# Fitting a nanobody to a RelE/StbE toxin, swap by swap

The target is a RelE/StbE family mRNA interferase toxin from a type II toxin-antitoxin system of Roseateles.

Target sequence: MAIRWTRGALRNLQDLLAYIAADNPGRAVTFARELKDKIECLDEFPGLGHAGRMPGTRELVLHANYRVIYRTHAGTVQVLRIQHNAMRPR

Starting nanobody (VHH): QVQLQESGGGLVQAGGSLRLTCALSERILSPELLGWFRQPPGKEREFVASLFDGDDITHYTDSVKGRFTISRDNAENTLYLQMNSLKTEDTAVYYCAAHLKDIYDGDKFYAYWGQGTQVTVSS

The two are predicted to dock like this:
């Protein structure tokens, strides 16, 4: 199944990279790669996550404080957001 | 050659336990993901449990949470699924799977599947 990144998800990844790179540029690169590689598992295993809060979405924990929100649409996995738990509103 | 081999399936009474074993070929050294899937009679294959290798992050489908545990023994290169409090709806062929990054092209990934082992839960 093909994986397509939305503009929002790409921005989330870029923002995350920039946040970490401010203190540790090397870790920012390795961490972004780890998240991307884990998300790529959804190509063959789109059912890995659990039902998301929004109807029609799924969520997958990538690291202790990070998850991806995605959905399956027309034979494609759409990556919608990468979310940090501390950024979640009350 | 990359191979996965399941064992430990069988017939068990409801409320019972089984431990499934997946022998991983030596060529599966650092997968991104290891997982268990199942295909109930007349249904499509569905996700059961997964493990992101290296950081112990696990995921479970809701119907097995608290009853099933996925784990790996790195020394034996073996993936386990401990299944407790089995129910008749757990009856299925169980498959292990691995998702690996290509050793030459880090943008390519491959999924490998075992042959399956039958689990039958009688009432």

Everything said here about structures and binding outcomes comes from computation, not measurement. Residues are numbered sequentially along each chain, not by an antibody scheme.

The target site combines charged helical residues (D37, K38, E40, D43, E44), a greasy patch (C41, F45, L48) and a strand running from L60 to H63. The binder meets it with all three binding loops, CDR1 to CDR3, and with framework residues F37, F47 and W113. Each variant makes its swaps in the incumbent, the best binder design so far, and is compared with it.

## 1. L33F/F52H/A97P/A111L

Problem: Binder L33 rests on target F45 and L48, and F52 on target K38, L60 and L62. Both alanines touch target F45, with A111 also reaching E44. Is predicted binding increased, decreased or unchanged by L33F/F52H/A97P/A111L?

Solution: Greatly decreased. The variant cannot be placed reliably. Three swaps surround target F45, so crowding is plausible, but none can be singled out.

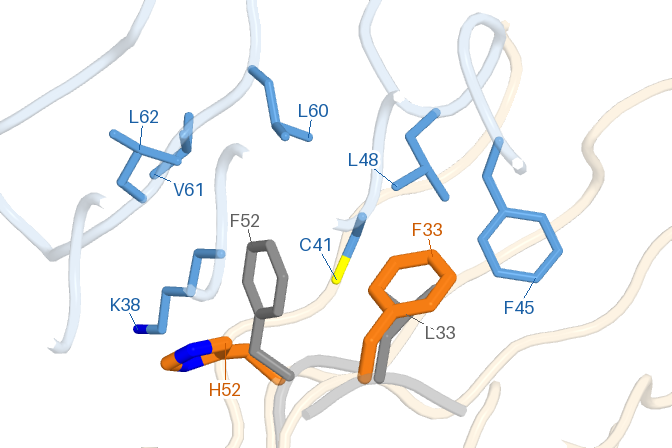
F52H and L33F overlaid on the incumbent's pose near target K38, F45 and L48, with old side chains gray, new ones orange and target residues blue. The close-ups each come from a single predicted structure, whose polar contacts are dashed; only those that persist from model to model count as bonds in the text.

## 2. L33T/S50F/D107N/F109Y

Problem: Binder L33 covers the greasy patch, S50 grazes target L48, D107 grazes target K36, and F109 lies against target D37 and E40. Suppose L33T/S50F/D107N/F109Y is introduced. What happens to binding?

Solution: It is predicted to weaken sharply, with no dependable arrangement to inspect. Threonine may cover the patch poorly, or phenylalanine may overfill serine's space.

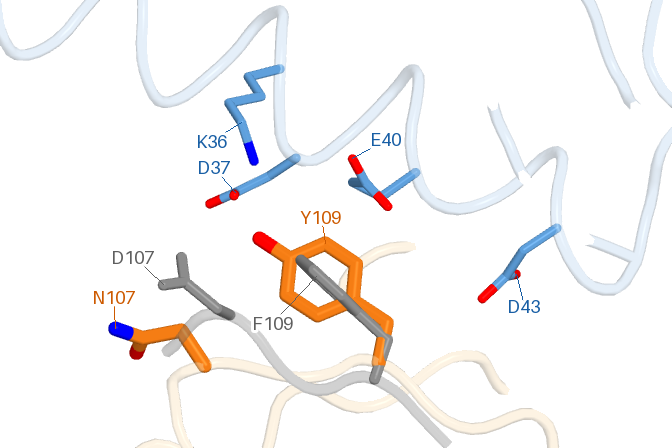
F109Y and D107N overlaid on the incumbent's pose beside target K36, D37 and E40.

## 3. P31N/H99R/K101R/A111V

Problem: In CDR1, P31 has no lasting contact. In CDR3, H99 touches target C41 and F45 and hydrogen-bonds to D43, K101 forms a salt bridge with target D37, and A111 meets target E44 and F45. Is P31N/H99R/K101R/A111V a weaker or stronger partner?

Solution: Stronger, the prediction suggests, and it becomes the incumbent. R99 keeps histidine's packing, forms a salt bridge with target D43 and hydrogen-bonds to the target's E40 backbone. R101 and V111 keep their predecessors' partners, while N31 reaches target E34.

Elsewhere, binder F52 gains target C41, and binder E32 no longer sits near the like-charged target D37, though binder H59 and A97 lose some packing. Arginine's long, positive side chain seems well suited to the acidic surroundings of position 99, but the four swaps share the credit.

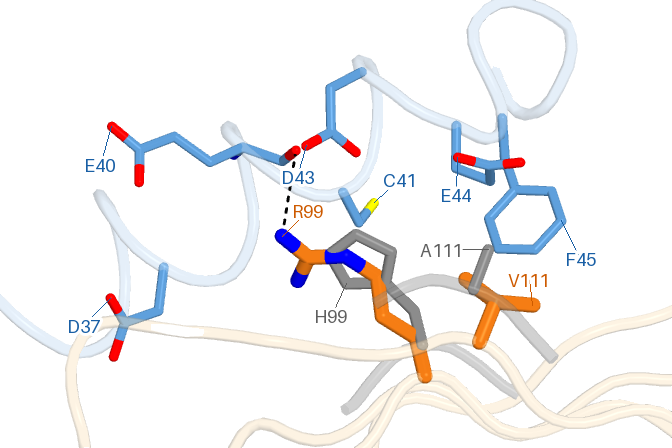
H99R and A111V with target E40, C41, D43, E44 and F45.

## 4. L33W/F52W/D55L/I57M

Problem: Binder L33 sits on target C41, F45 and L48. In CDR2, F52 touches target K38, C41 and L60, D55 pairs with target K38, and I57 lies along target V61 and H63. Is L33W/F52W/D55L/I57M predicted to bind more strongly?

Solution: No, far more weakly, and its position is uncertain. Two tryptophans may be too bulky, and leucine cannot keep aspartate's salt bridge.

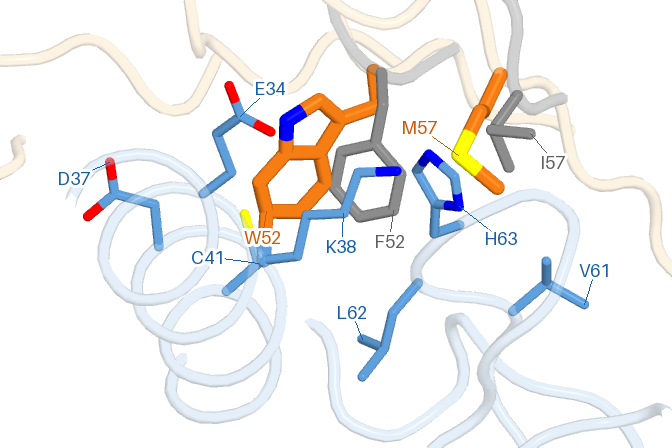
F52W and I57M with target K38, C41, V61 and H63.

## 5. L33N/S50R/F52P/R99N

Problem: Binder L33, F52 and R99 converge on target C41, R99 also pairs with target D43, and S50 skims target L48. With L33N/S50R/F52P/R99N, is binding tightened or loosened?

Solution: Loosened a great deal, by the look of the prediction, which yields no trustworthy complex. Giving up two large nonpolar side chains and a salt bridge together is a likely cause.

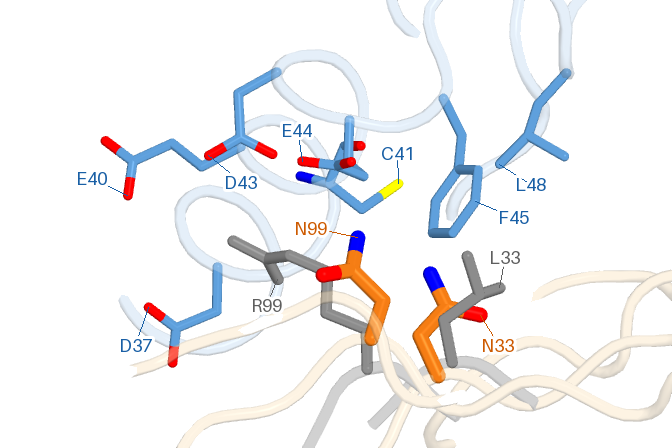
R99N and L33N superimposed on the incumbent's pose near target C41, D43, F45 and L48.

## 6. L33M/F52Q/H59M/R99W

Problem: Binder H59 touches target L60 and hydrogen-bonds to the V61 backbone, while binder L33, F52 and R99 surround target C41. How would you classify the effect of L33M/F52Q/H59M/R99W on binding: increased, decreased or unchanged?

Solution: Predicted binding is heavily decreased, and the new contacts cannot be read. The loss of histidine's polar ring, arginine's charge or phenylalanine's packing could each contribute.

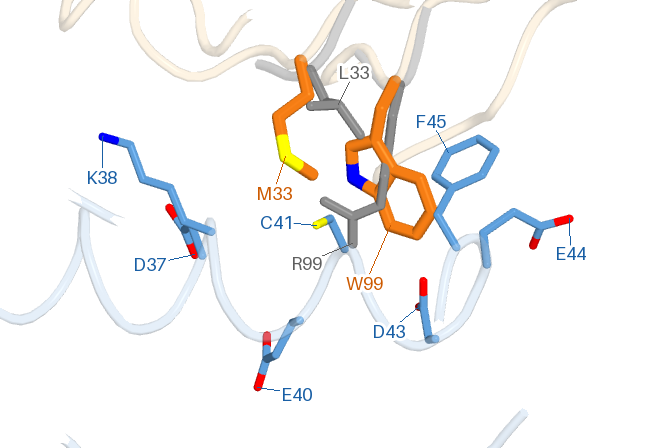
R99W and L33M overlaid on the incumbent's pose near target C41, D43 and F45.

## 7. R101N

Problem: Binder R101 forms a salt bridge with D37 on the target's helix. Suppose R101N is the only swap. What becomes of binding?

Solution: It is expected to weaken greatly. N101 makes no persistent contact with the target. Asparagine is short and neutral, so it probably lacks both the reach and the charge to engage that aspartate.

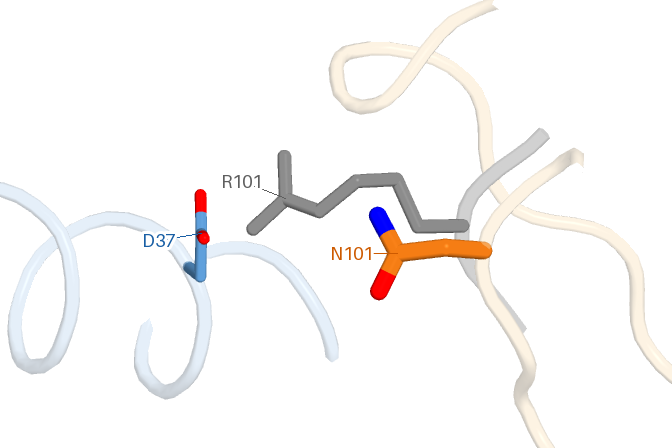
R101N with target D37.

## 8. L33F/S50G/F52L/F109P

Problem: Binder L33 covers the greasy patch, with S50 at its edge. F52 meets target K38, C41 and L60, and F109 leans on target D37. Does L33F/S50G/F52L/F109P make a weaker or stronger partner?

Solution: A much weaker one in the prediction, without a settled placement. Positions 33 and 52 stay hydrophobic, so shape may matter there, although glycine and proline could also disturb the loops.

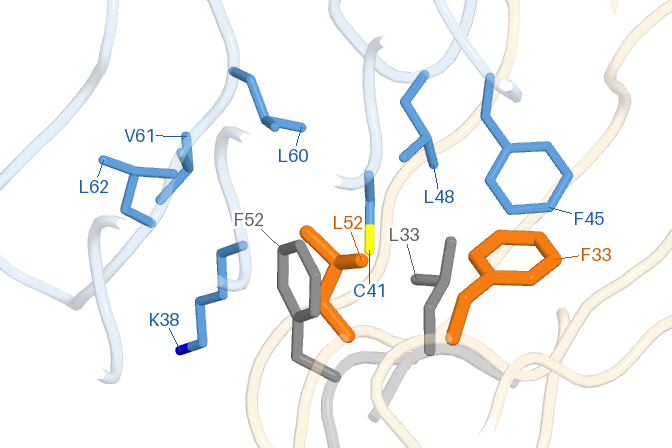
F52L and L33F with target K38, C41, F45, L48 and L60.

## 9. D55K/I57L/R99F/R101Y

Problem: Binder D55, R99 and R101 pair with target K38, D43 and D37 respectively, and I57 rests on the target's strand. Is stronger binding predicted for D55K/I57L/R99F/R101Y?

Solution: No, it appears far weaker, and the geometry is unreliable. All three salt bridges lose the charge they need, and K55 may repel target K38.

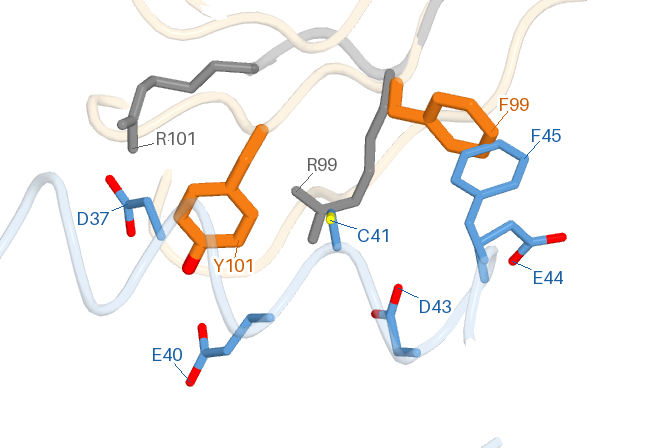
R99F and R101Y superimposed on the incumbent's pose beside target D37, D43 and F45.

## 10. N31R/S50T/F52Q/H59E

Problem: Binder N31 touches target E34, S50 brushes target L48, F52 spans target K38, C41 and L60, and H59 holds target L60 and V61. Does N31R/S50T/F52Q/H59E tighten or loosen binding?

Solution: It loosens predicted binding severely, leaving no clear docking arrangement. Losing the ring at 52 is one suspect, as in variant 6, but other swaps accompany it both times.

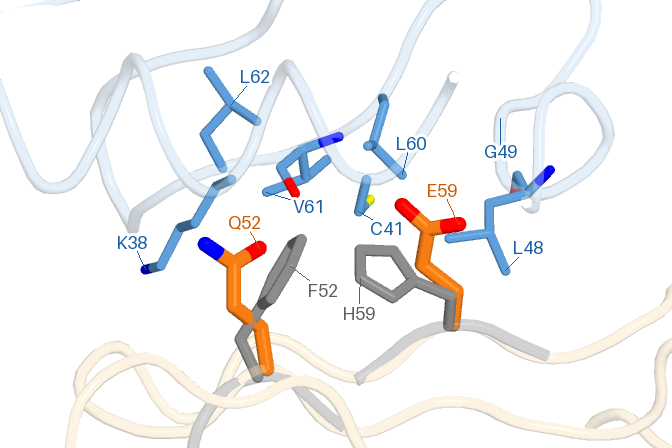
F52Q and H59E overlaid on the incumbent's pose near target K38, C41, L60 and V61.

## 11. L33S

Problem: Binder L33 nestles against target C41, F45 and L48. Is binding increased, decreased or unchanged by L33S alone?

Solution: Greatly decreased, according to the prediction, and the binder has no dependable position. Serine is small and polar, so it probably leaves the greasy patch uncovered. This single swap shows that position 33 matters by itself.

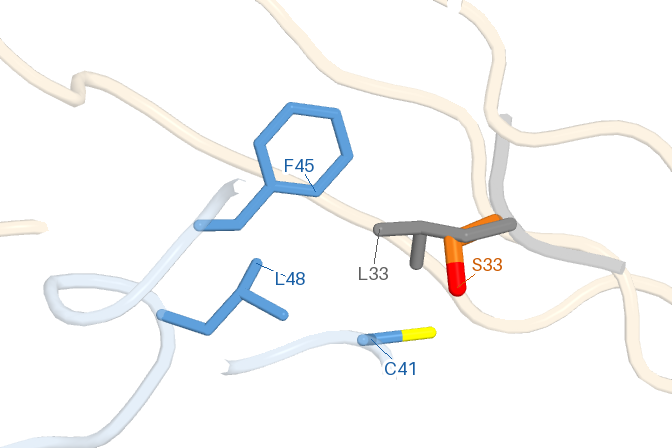
L33S with target C41, F45 and L48.

## 12. R99Y

Problem: Binder R99 lies against target C41 and F45 while bonding to D43 and the E40 backbone. Suppose R99Y is introduced. How does binding respond?

Solution: It is predicted to fall steeply, and the modelled complex is too uncertain to read. Tyrosine offers packing surface and a hydroxyl, but its rigid, neutral ring probably cannot reproduce arginine's polar contacts.

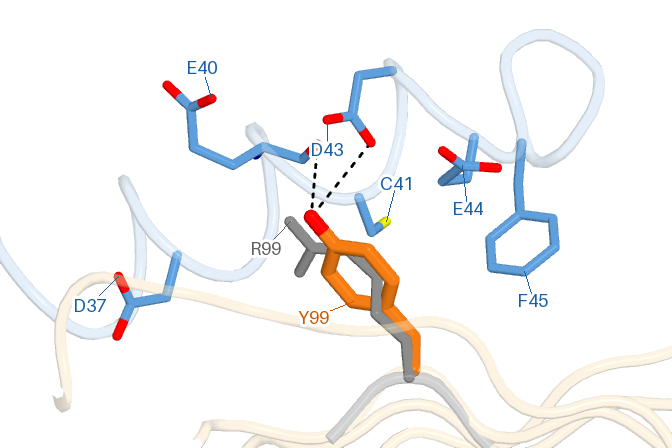
R99Y with target E40, C41, D43 and F45.

## 13. L34V/D102S/I103R/F109W

Problem: Binder L34, D102 and I103 have no regular target partner, while F109 leans on target D37. Is L34V/D102S/I103R/F109W a weaker or stronger partner?

Solution: Apparently neither: predicted binding is about the same, so the incumbent stays. W109 still meets target D37, the other three remain unengaged, and binder H59 regains packing against target V61. Position 109 seems to have room for a larger ring.

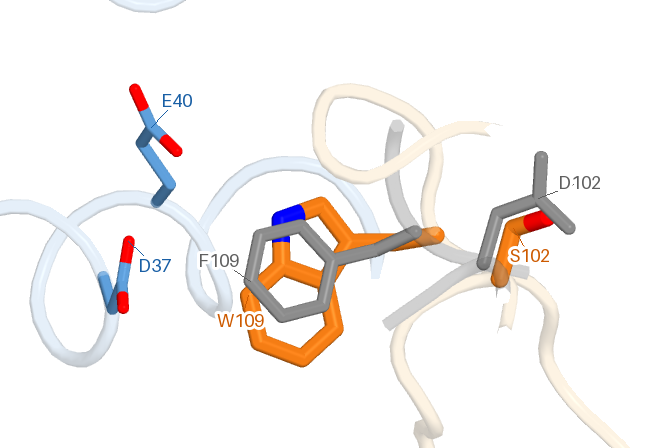
F109W and D102S with target D37 and E40.

## 14. D53W

Problem: Binder D53, in CDR2, makes no sustained contact with the target. Is the D53W variant predicted to bind more strongly?

Solution: Yes, it appears to, and it becomes the incumbent. W53 makes no sustained contact either, so the contacts do not explain the gain. An indirect effect on the loop carrying binder F52 and D55 is possible.

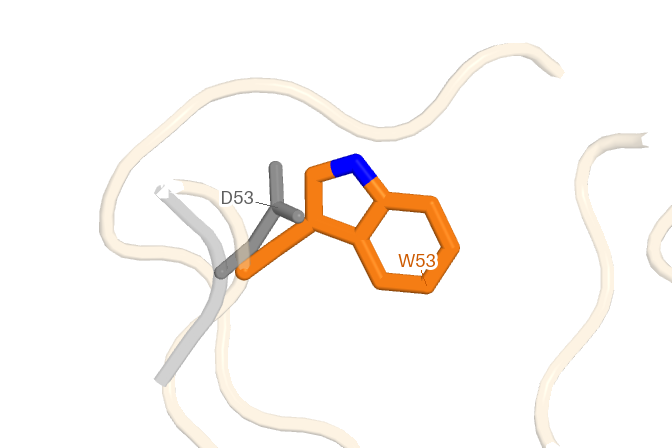
D53W, with no target residue near enough to draw.

## 15. R99K

Problem: Binder R99 engages target C41, F45, D43 and the E40 backbone. With R99K, is binding tightened or loosened?

Solution: Loosened, going by the prediction. K99 keeps the salt bridge, the backbone hydrogen bond and target C41, but loses target F45. Binder N31, F52 and I57 also lose packing against target E34, C41 and L62 respectively. Charge alone seems insufficient: arginine's broad, flat tip may add packing that lysine cannot supply.

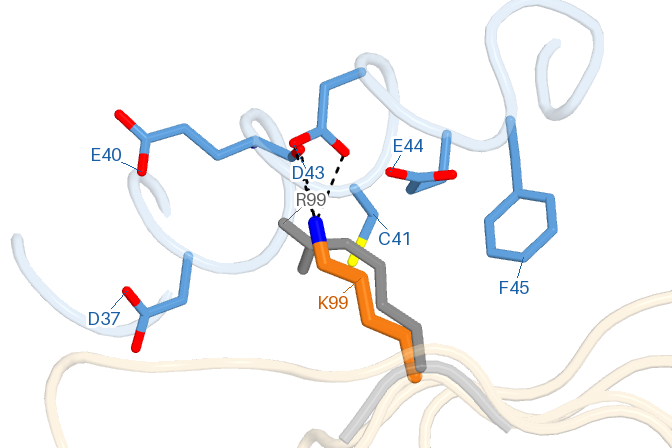
R99K with target E40, C41, D43 and F45.

## 16. R101H

Problem: Binder R101 pairs with target D37 but also sits near the positive target R33. Would you class binding after R101H as increased, decreased or unchanged?

Solution: Decreased, as computed. H101 makes a hydrogen bond to target D37 in place of the salt bridge. The like-charge encounter disappears, but that relief apparently does not repay the lost charge pair.

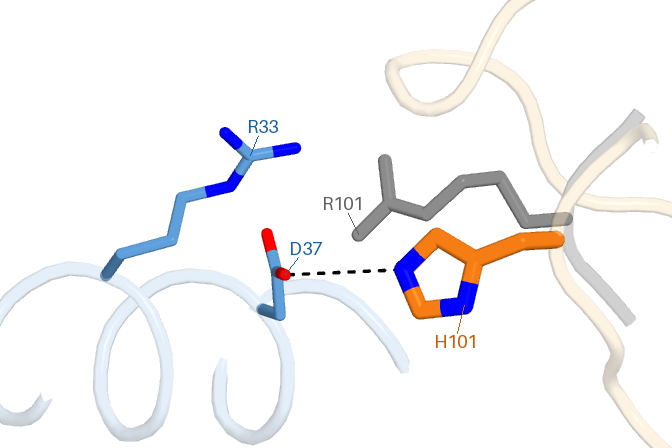
R101H with target R33 and D37.

## 17. R101Q

Problem: Binder R101 again starts out paired with target D37 and close to target R33. Suppose the swap is R101Q. What happens to binding?

Solution: It is predicted to weaken. Q101 only grazes target D37. Together with asparagine and histidine, glutamine suggests that a polar group is a poor substitute here for a long, positive side chain.

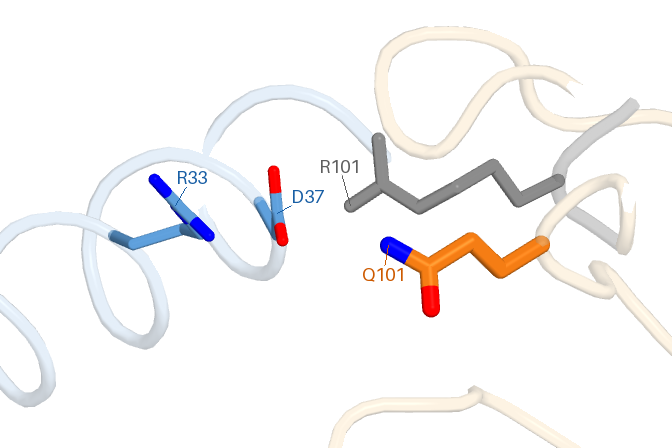
R101Q with target R33 and D37.

## 18. L29G/D56G/D105N/Y110T

Problem: Binder L29, D56, D105 and Y110 are spread over the three loops, and none consistently touches the target. Is L29G/D56G/D105N/Y110T a weaker or stronger partner?

Solution: Stronger, as modelled, and it takes over as incumbent. The new residues also lack steady contacts, but binder N31 trades packing against target K38 for packing and a hydrogen bond with target D37. The loops may settle differently, though no single swap can be credited.

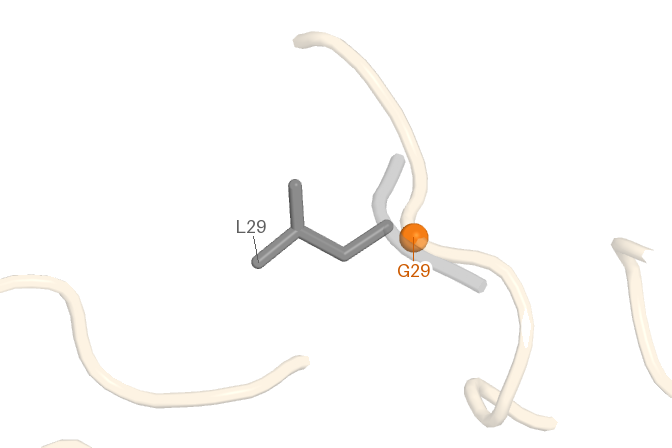
L29G, with no target residue close enough to show.

## 19. D55E/G106P/D107R/F109Y

Problem: Binder D55 pairs with target K38 near the like-charged E34. G106 and D107 skim target R33, and F109 rests on target D37. Is D55E/G106P/D107R/F109Y predicted to bind more strongly?

Solution: No, it appears to bind more weakly. E55 keeps the salt bridge and adds packing and a hydrogen bond with target H63, while binder F52 gains target L62. However, P106 and R107 make no lasting contact, Y109 only brushes target D37, and binder N31 leaves target D37 for K38. The losses around target D37 may outweigh the gains.

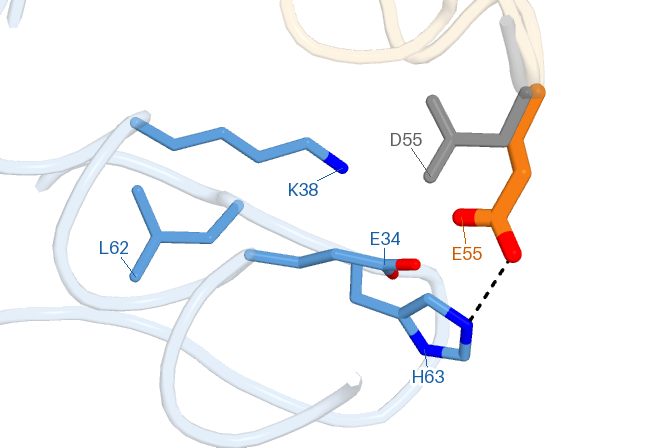
D55E with target E34, K38, L62 and H63.

## What this target wants

The best design is variant 18, which carries P31N/H99R/K101R/A111V, D53W and L29G/D56G/D105N/Y110T. It is predicted to bind far better than the starting nanobody, with a confidently modelled interface.

Final sequence: QVQLQESGGGLVQAGGSLRLTCALSERIGSNELLGWFRQPPGKEREFVASLFWGDGITHYTDSVKGRFTISRDNAENTLYLQMNSLKTEDTAVYYCAARLRDIYNGDKFTVYWGQGTQVTVSS

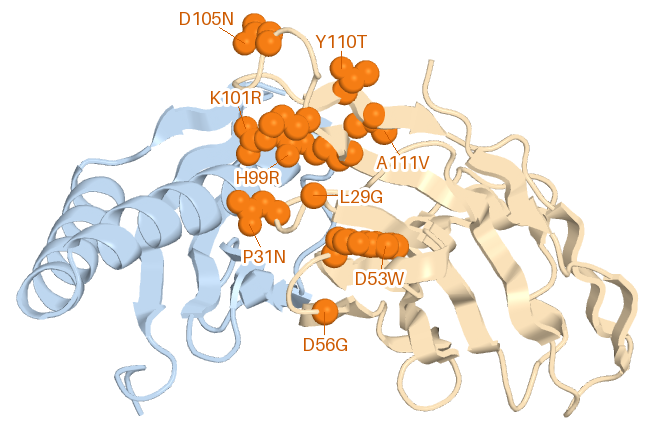
The final complex, with the target pale blue, the binder pale orange and side chains that differ from the start as orange spheres.

The predictions favor close nonpolar cover for target C41, F45 and L48. Binder L33 touches all three, supported by F37, F47, F52, V111 and W113. Every variant that changes L33 or F52 fares far worse, although only position 33 is tested alone.

Along the target's acidic helical face, they favor arginine at binder positions 99 and 101. R99 combines packing with a salt bridge to target D43, and even lysine falls short. R101 pairs with target D37, which also receives a hydrogen bond from binder N31 and packing from an aromatic ring at 109. In CDR2, D55 pairs with target K38 while I57 and H59 line the target's strand, though no variant isolates these three.

The predictions argue against a small polar residue at 33, neutral residues at 99 or 101, and replacing several core contacts with different chemistry at once. They leave more freedom at loop positions outside the interface, where some swaps help without steadily touching the target.